How an 85-residue minibinder meets a ribosomal RNA methyltransferase, one edit at a time

The target is ribosomal RNA large subunit methyltransferase H from Cyanobacteriota, an enzyme that methylates the RNA of the large ribosomal subunit. The binder is a small helical protein. Every structure and every effect on binding described here is computed from models, not measured at the bench.

Target sequence: MQGVKARIIAVGKIKKKWIAAGVNEYLKRLPRMEIQEIKDTGKEKEAEKILAMLKQYDNLIVLSEDGEMFDSIELSQLLNQEMAQDVVFAIGGQDGVSETLKQSARRVLSLSRLTFPHELARLILVEQIYRAQTIINHQSYHR

Starting binder sequence: SPSSPGFRLSGLQQAQLLYFGSKHKERLGRSGSPIAQEIKRVAEEAIANRKDDEKLNRLLRRVLRLLARSSDPEFREMAERIRRQ

Here is the predicted structure of the unmutated complex.
């Protein structure tokens, strides 16, 4: 099976070097993943920018604390290439995402009932996408 | 064609129609137009049913058709742009 294909559109830069290094280490194992950073310009302008970056067959998934919980198996099913659709994850900045962006998405998902800084949430998402790839490929990383 | 039976909206078209419904909710609610009120109702139902692929597609196709019939030229132009994608 090929690696999972998806894009992350994230608001803001990663300032903590150890988080950036962690993201890069997982991205080395995710050759079909892309991360696109956009400027922190306020929730409504960010929503407009994110929508303008979608391609014809992209399916938008917004990450937000008030989203639906999911587990690693469910994420692997969402990312399974047999679905034939391209997945785009949107991660807001420090102030989160606008309600308008959430209502534009096919799914609004939450990484945890816990609250994370937006930089750490990006690392967690990339790690979870890698974990989903290992589940799809029947590799031993996921226990 | 958007009017054909079985037509599937792309993910981009779906996001654009959902965005329209959310962005213009108050404007649609204040309109005296029966078409604008129906657009608002159908768009809200689409948002509430976005996990159901078939129902979402049917509801958003209806939003698109209603936009095309609106007396508001901005809404008609939006419908035309979405149909061409």
């Amino acid at each position: 099976m090929q690696g999972v294909k998806a894009r992350i559109i994230a608001v803001g830069k990663i300032k903590k070097k150890w988080i950036a290094a962690g993201v890069n280490e997982y991205l080395k194992r995710l050759p079909r993943m892309e991360i696109q950073e956009i400027k922190d310009t306020g929730k409504e302008k960010e929503a407009e920018k994110i929508l303008a970056m979608l391609k014809q067959y992209d399916n938008l998934i917004v990450l937000s604390e008030d989203g639906e919980m999911f587990d690693s198996i469910e994420l692997s099913q969402l990312l399974n290439q047999e679905m034939a659709q391209d997945v785009v994850f949107a991660i807001g900045g420090q102030d989160g995402v606008s309600e308008t962006l959430k209502q534009s998405a096919r799914r609004v998902l939450s990484l945890s009932r816990l609250t994370f800084p937006h930089e750490l949430a990006r690392l967690i998402l990339v790690e979870q996408i890698y974990r989903a790839q290992t589940i799809i490929n029947h590799q031993s990383y996921h226990r | 064609s958007p009017s054909s039976p079985g037509f599937r909206l792309s993910g981009l078209q779906q996001a654009q129609l959902l965005y329209f419904g959310s962005k213009h909710k108050e404007r649609l609610g204040r309109s005296g137009s029966p078409i604008a009120q129906e657009i608002k109702r159908v768009a809200e139902e689409a948002i509430a049913n976005r996990k159901d692929d078939e129902k979402l597609n049917r509801l958003l196709r209806r939003v698109l058709r209603l936009l095309a019939r609106s007396s508001d030229p901005e809404f008609r132009e939006m419908a035309e742009r979405i149909r061409r994608q």

In the starting model, the binder's first helix does much of the work. Near its beginning, S10 and L12 sit over the target's loop at L54 to Y57, and G11 shares a backbone-to-backbone hydrogen bond with the target's Q56. Further along, L18, Y19 and S22 lean on two target helices, touching L51, T100, Q103 and S104. From the second helix, I47 packs against the target's Q103. The loop after it brings R50 to the backbone of K102, Q103 and A105, and K51 to a salt bridge with E68. On the third helix, D53 pairs with the target's R106, and L56 packs on that same arginine. Each mutant below is compared with the incumbent, meaning the best design so far, and only a mutant that beats it passes its edits on.

What happens when three contact residues change together: S10->A, L12->E and K51->M? In the incumbent, S10 hydrogen-bonds to the backbone of the target's Q56, L12 packs on L54, K55 and Q56, and K51 pairs with E68. The mutant is expected to be a far weaker binder, so the incumbent stays. The model no longer places the binder reliably, which leaves no new contacts to read. Losing the lysine's charge opposite E68 may contribute, but the three edits cannot be separated.

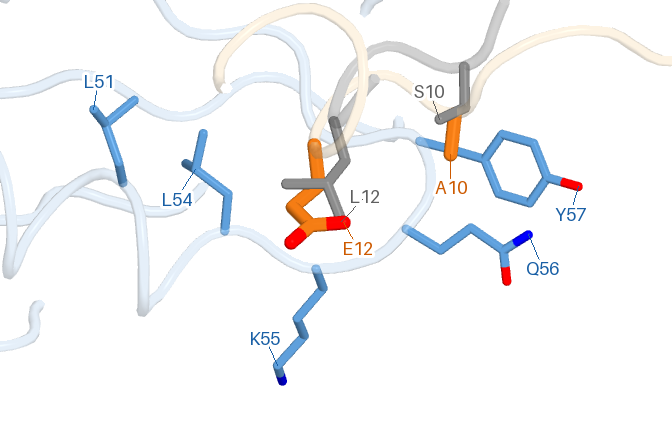
Close-up of L12->E and S10->A near the target's L54, K55, Q56 and Y57, with the old side chains gray, the new ones orange and the target's residues blue. Only one of the repeated predictions is pictured each time, with dashes for its possible hydrogen bonds; the text follows the consensus of the predictions, so the two can differ.

Could an aromatic ring serve better than a charge midway along the first helix? The edit is K23->Y, and the old lysine only grazes the target's E44, E48 and T100. This mutant is inferior by the score, by a plain margin, and the incumbent is kept. The tyrosine makes only slight contact with T100, while K51, elsewhere in the binder, stops packing on E68. A likely reason is that tyrosine lacks the positive charge that suits a neighborhood containing two glutamates.

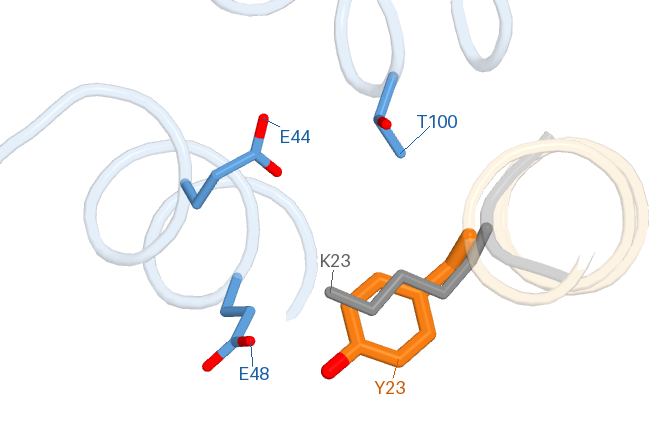
Close-up of K23->Y beside the target's E44, E48 and T100.

How much does one greasy residue on the second helix matter? I47 packs on the target's Q103, and the edit I47->Q swaps it for a polar side chain of moderate size. The calculation strongly disfavors the change, and isoleucine remains. No dependable pose comes out, so the contacts cannot show what goes wrong. The result is at least consistent with a position that prefers a hydrophobic side chain.

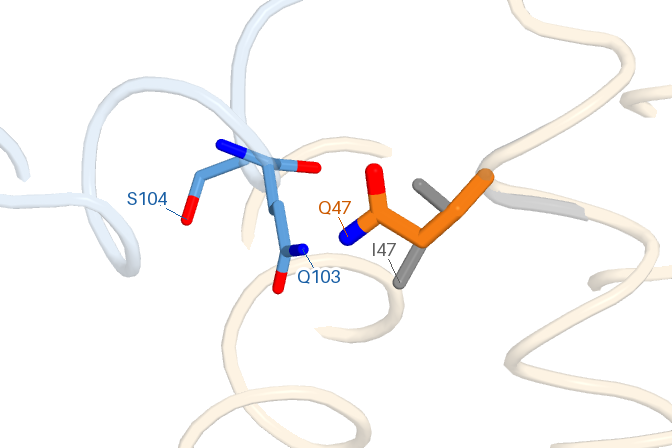
Close-up of I47->Q, laid onto the earlier design's pose, with the target's Q103 and S104.

What if L12 becomes a long, positively charged residue? The leucine packs on the target's L54, K55 and Q56, and its backbone bonds to that of Q56. The edit is L12->R, on its own. It is predicted to improve binding greatly, and R12 joins the incumbent. The arginine keeps all the old contacts and adds a side-chain hydrogen bond to the backbone of L54. It is probably long enough to pack along the loop while its polar end finds a partner, something leucine cannot offer.

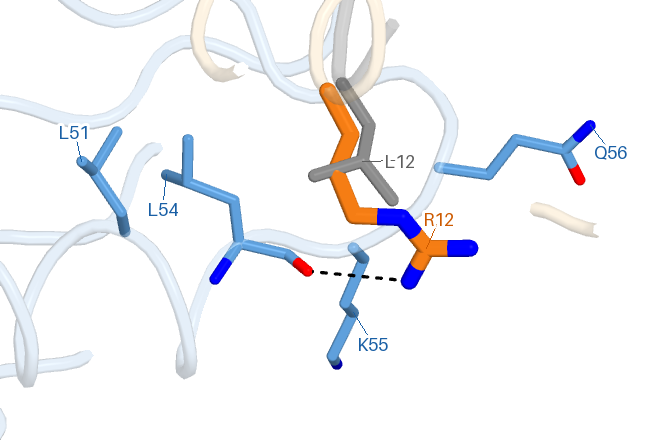
Close-up of L12->R against the target's L51, L54, K55 and Q56.

Does position 12 need that length, or would any small polar residue do? The edit R12->S tests this against the arginine just described, which packs on L54, K55 and Q56 and reaches the backbone of L54. The mutant is predicted to bind much more weakly, so R12 stays. Serine still packs on L54 and keeps the backbone bond to Q56, but its side chain loses the rest. Y19 and R50 pick up new contacts, yet these do not make up the difference. Serine is likely too short to do the arginine's job.

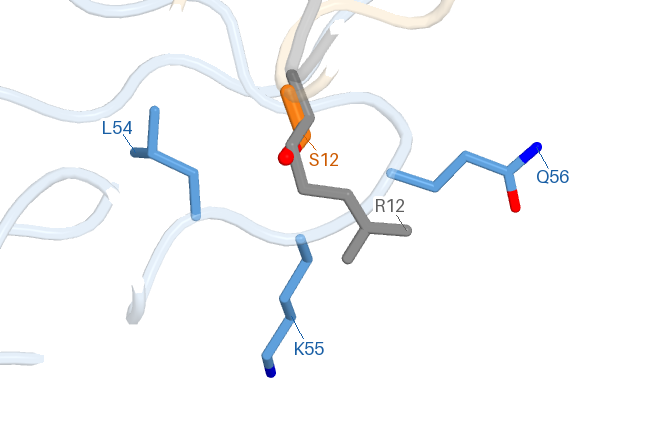
Close-up of R12->S near the target's L54, K55 and Q56.

Can the residues around R12 be improved as a group? This mutant carries G11->N, A15->T and L18->M. In the incumbent, G11 offers only its backbone bond to Q56, A15 makes faint contact with L51, L54 and S104, and L18 packs on S104. The trio is favored by the calculation, by a clear but not enormous margin, and all three edits are carried forward. N11 keeps the backbone bond, adds a side-chain hydrogen bond to the backbone of the target's Y57, and packs on Y57 and D58. T15 now packs on L54 and S104, and M18 holds the contact with S104. S10 gives up its hydrogen bond to Q56, while R50 gains one to the backbone of Q103. A plausible reading is that larger side chains at 11 and 15 fill more of the surface, though the shares of the three edits remain unknown.

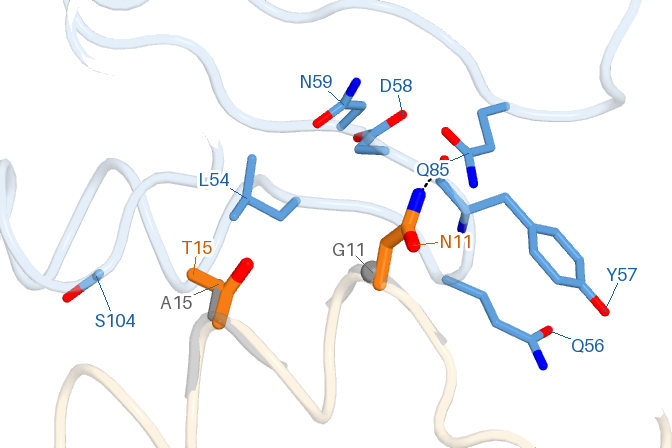
Close-up of G11->N and A15->T with the target's L54, Q56, Y57, D58 and S104.

Are residues that never touch the target free to change? Here F7->Y, L60->A and R84->A are made together, and none of the three old side chains has a steady target contact. The mutant is expected to be a far weaker binder, and the incumbent is unchanged. The binder's placement becomes unreliable, and contacts offer no explanation. One possibility is that trimming L60 to alanine weakens the binder's own packing, but the edits were not tested apart.

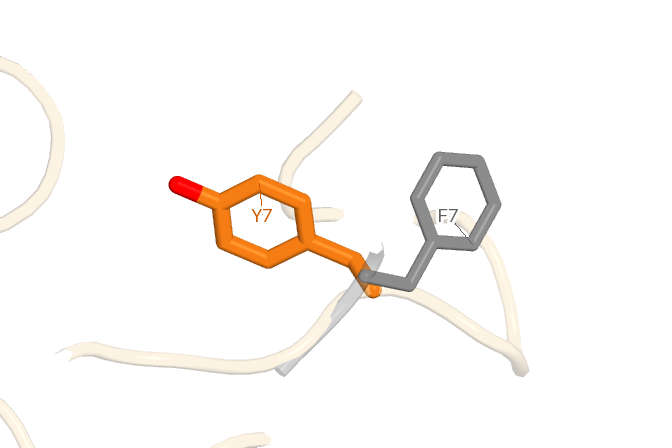
Close-up of F7->Y, laid onto the earlier design's pose, with no target residue near enough to be drawn.

Would a bigger, charged residue beat N11? This mutant combines N11->R with I47->V and L56->F. The old asparagine bonds to the backbone of Y57 and packs on Y57 and D58, I47 packs on Q103, and L56 packs on the target's R106. Together the edits are predicted to impair binding severely, so none is kept. R11 still packs on Y57 and D58 and gains a hydrogen bond to Q85, but it loses both bonds made by N11 and sits close to the target's R106. V47 now scarcely meets Q103, while F56 still packs on R106. R12 also loses its bond to L54. Two positive charges near each other may be part of the cost, but no single edit can be blamed.

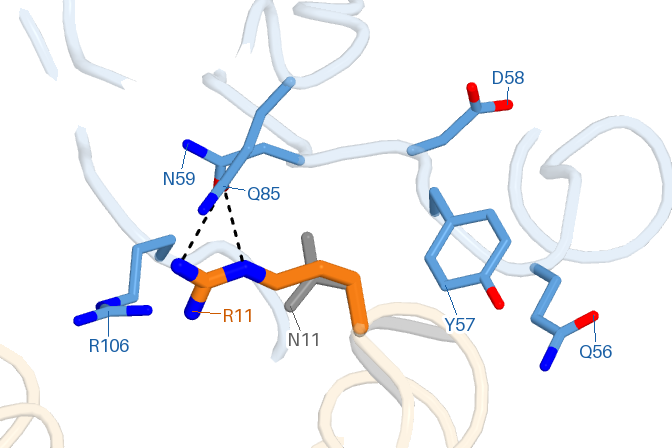
Close-up of N11->R near the target's Y57, D58, Q85 and R106.

If a lysine forms a good salt bridge, is arginine any different? The edit is K51->R, and K51 pairs with the target's E68. The two designs come out level by the score, and the incumbent keeps its lysine. R51 preserves the salt bridge and also packs on the target's R107, which brings two like charges close. The simplest inference is that the positive charge facing E68 matters, and both residues supply it.

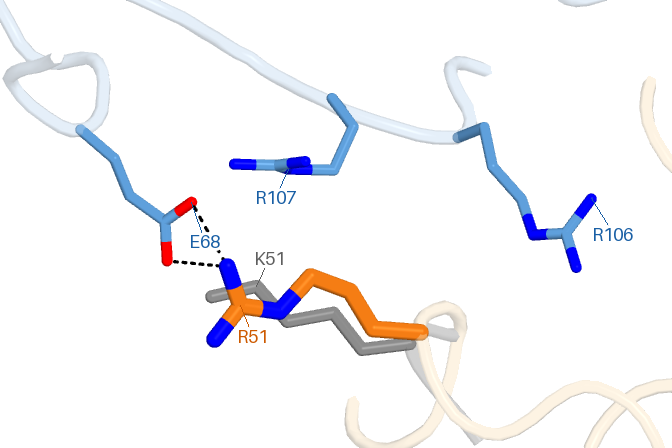
Close-up of K51->R with the target's E68, R106 and R107.

Does the same swap behave differently alongside changes on the third helix? K51->R returns with E54->A and R62->E. K51 again starts from its bond to E68, while E54 and R62 have no steady contact with the target. Predicted binding is essentially unchanged, and the incumbent stands. R51 repeats its salt bridge and its packing on R107, and the other two new residues still touch nothing on the target. That fits side chains that lie away from the interface.

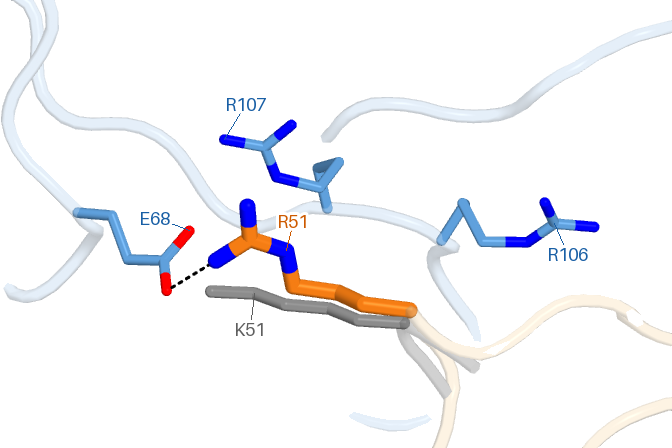
Close-up of K51->R, from the mutant that also carries E54->A and R62->E, with the target's E68, R106 and R107.

What if the start of the helix is stripped back? The edits are N11->G, R12->A and K51->R. They remove the asparagine's contacts with Y57 and D58 and the arginine's with L54, K55 and Q56, while K51 starts from its salt bridge with E68. By the score this mutant is far inferior, and it is set aside. G11 and A12 keep their backbone bonds to Q56, but A12 packs only on Q56. S10 regains its hydrogen bond to Q56 and its packing on Y57, without rescuing the design. Because K51->R alone changes almost nothing, the loss more likely comes from the two shortened side chains, in unknown proportion.

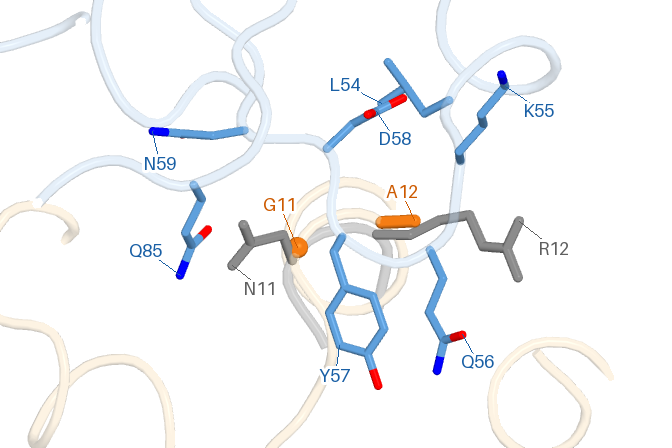
Close-up of N11->G and R12->A near the target's L54, K55, Q56, Y57 and D58.

Can a lysine at position 18 offset smaller neighbors? Here R12->A and T15->A are paired with M18->K. R12 grips the loop from L54 to Q56, T15 packs on L54 and S104, and M18 packs on S104. The mutant is predicted to bind far more weakly, and the incumbent survives. K18 does form hydrogen bonds to the backbone of S104 and A105, and N11 and Y19 gain polar contacts too. Against that, A12 loses K55 and the bond to L54, A15 barely reaches the surface, and L56 lets go of R106. Alanine's small size at 12 and 15 is a reasonable suspect, although the edits came together.

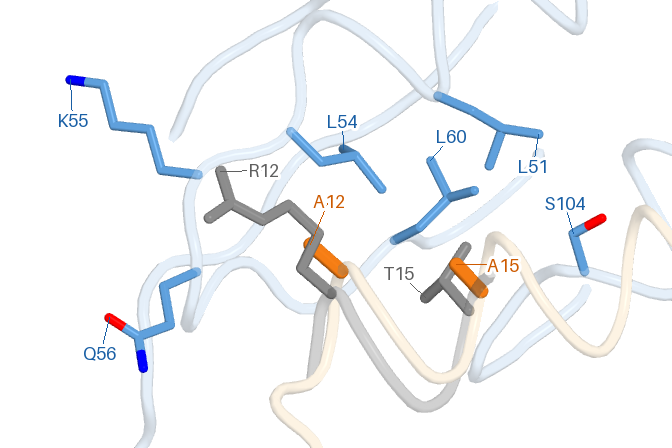
Close-up of R12->A and T15->A near the target's L54, K55, Q56 and S104.

How does the design take changes at three separate contact points? The edits are R12->A, K51->P and L56->N. They replace the arginine on the L54 to Q56 loop, the lysine paired with E68, and the leucine packed on R106. Predicted binding falls sharply, and nothing is carried forward. The model settles on no clear arrangement, so new contacts cannot be described. Proline and alanine both remove a positive charge here, which may hurt, but the blame cannot be divided.

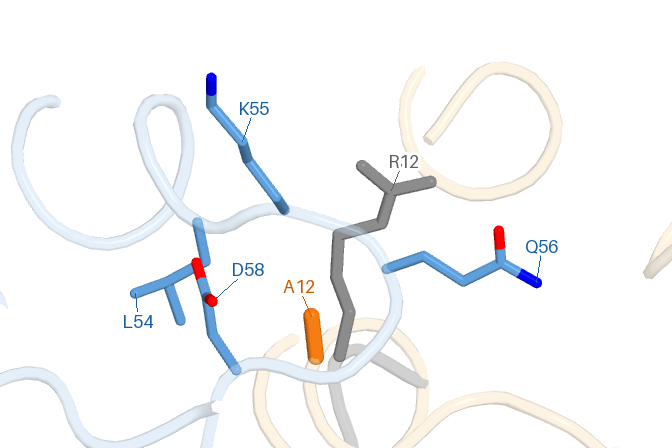
Close-up of R12->A with the target's L54, K55, Q56 and D58.

What does an arginine far from the target contribute? R30, on the first helix, has no steady target contact, and the edit is R30->A. The calculation sees practically no difference, so the incumbent keeps R30. Alanine touches nothing on the target either, which fits a side chain with no direct part in the interface.

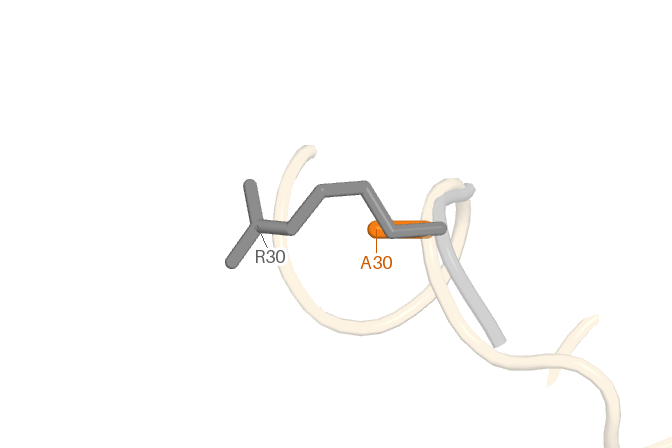
Close-up of R30->A, with no target residue near enough to be drawn.

Can three contact residues be cut to alanine at once? The edits are M18->A, K23->A and L56->A. M18 packs on S104, K23 now forms a salt bridge with the target's E48, and L56 packs on R106. The mutant is disfavored by a wide margin, and all three old residues remain. No convincing pose is left to inspect. Alanine offers less bulk at 18 and 56 and no charge at 23, so a combined loss is plausible.

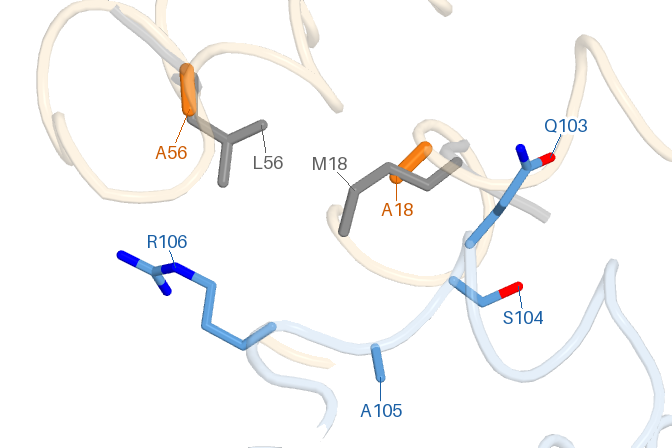
Close-up of M18->A and L56->A, laid onto the earlier design's pose, with the target's Q103, S104, A105 and R106.

Does reversing a charge matter when it points away from the target? R62 has no steady contact there, and the edit is R62->E alone. Its predicted binding is on a par with the incumbent's, which is retained. E62 also touches nothing on the target, though N11 gains a hydrogen bond to Q85. Distance from the interface probably explains the indifference.

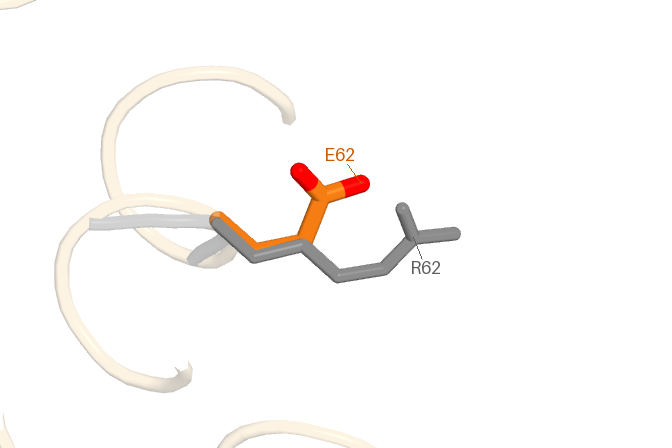
Close-up of R62->E, with no target residue near enough to be drawn.

Would an aromatic residue at 11 and an acid at 12 suit the loop? This mutant has N11->F, R12->E and, at the tail, Q85->M. N11 bonds to the backbone of Y57, R12 to that of L54, and the binder's Q85 only brushes the target's Q56. The set is expected to be a much weaker binder, and the incumbent holds. F11 packs on Y57, D58, N59 and the target's own Q85, but both of N11's hydrogen bonds are gone. E12 bonds to the backbone of Q56 yet loses its hold on L54, and M85 has no steady contact. Phenylalanine's side chain cannot replace asparagine's hydrogen bond, which may explain part of the loss.

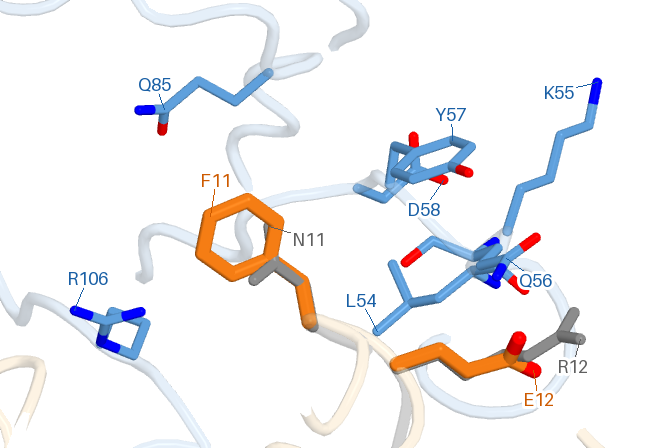
Close-up of N11->F and R12->E near the target's L54, K55, Q56, Y57 and D58.

Is a smaller, more polar ring enough at position 19? Y19 packs on the target's L51, T100 and S104, and the edit is Y19->H. The mutant is predicted to bind more weakly, by a plain margin, and the tyrosine stays. H19 gains a hydrogen bond to E48 but packs only on L51. The likely cost is lost contact area, which the new polar bond does not repay.

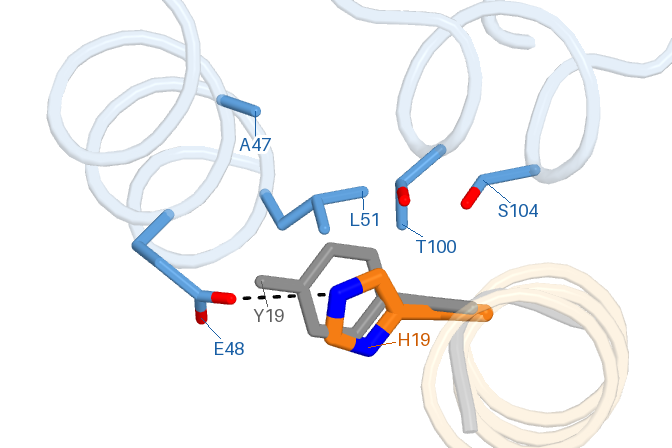
Close-up of Y19->H with the target's E48, L51, T100 and S104.

The overall best is therefore the design with G11->N, L12->R, A15->T and L18->M, which is predicted to bind far more tightly than the starting design.

Final binder sequence: SPSSPGFRLSNRQQTQLMYFGSKHKERLGRSGSPIAQEIKRVAEEAIANRKDDEKLNRLLRRVLRLLARSSDPEFREMAERIRRQ

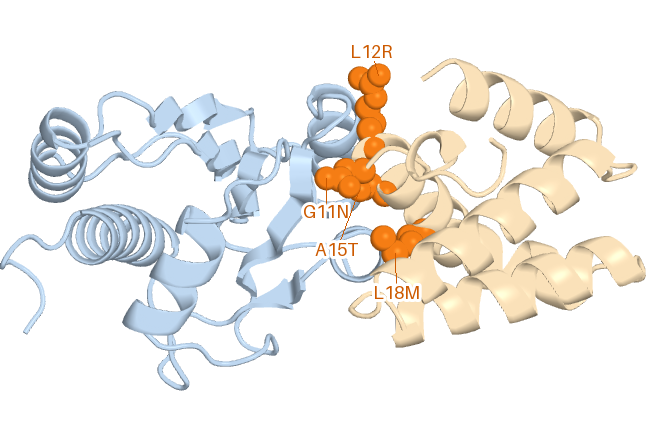
The whole final complex, with the target pale blue, the binder pale orange, and the side chains that differ from the start shown as orange spheres.

What does this target want from a binder? The predictions favor a first helix that grips the L54 to D58 stretch. Position 12 carries the clearest lesson: a long arginine that packs and hydrogen-bonds is favored over leucine and serine in single edits, and mutants with alanine or glutamate there also fall behind, though always in company. At 11, asparagine is the best choice seen, with glycine, arginine and phenylalanine all appearing in weaker combinations. Threonine at 15 and methionine at 18 belong to the favored set, but their separate worth is untested.

Further along, the predictions favor a broad aromatic tyrosine at 19 and a positive charge at 23, near the target's glutamates. Position 47 calls for a hydrophobic side chain, with isoleucine the safe choice. Position 51 needs a positive charge facing E68, and lysine and arginine serve equally well. Leucine at 56 is worth keeping, though its replacements were only tried in groups. R30 and R62 tolerate the changes tried, but lack of contact is no guarantee of freedom, as the mutant with F7, L60 and R84 altered shows. The main things to avoid are short side chains at 12, polar glutamine at 47, and trading broad packing for a single new hydrogen bond.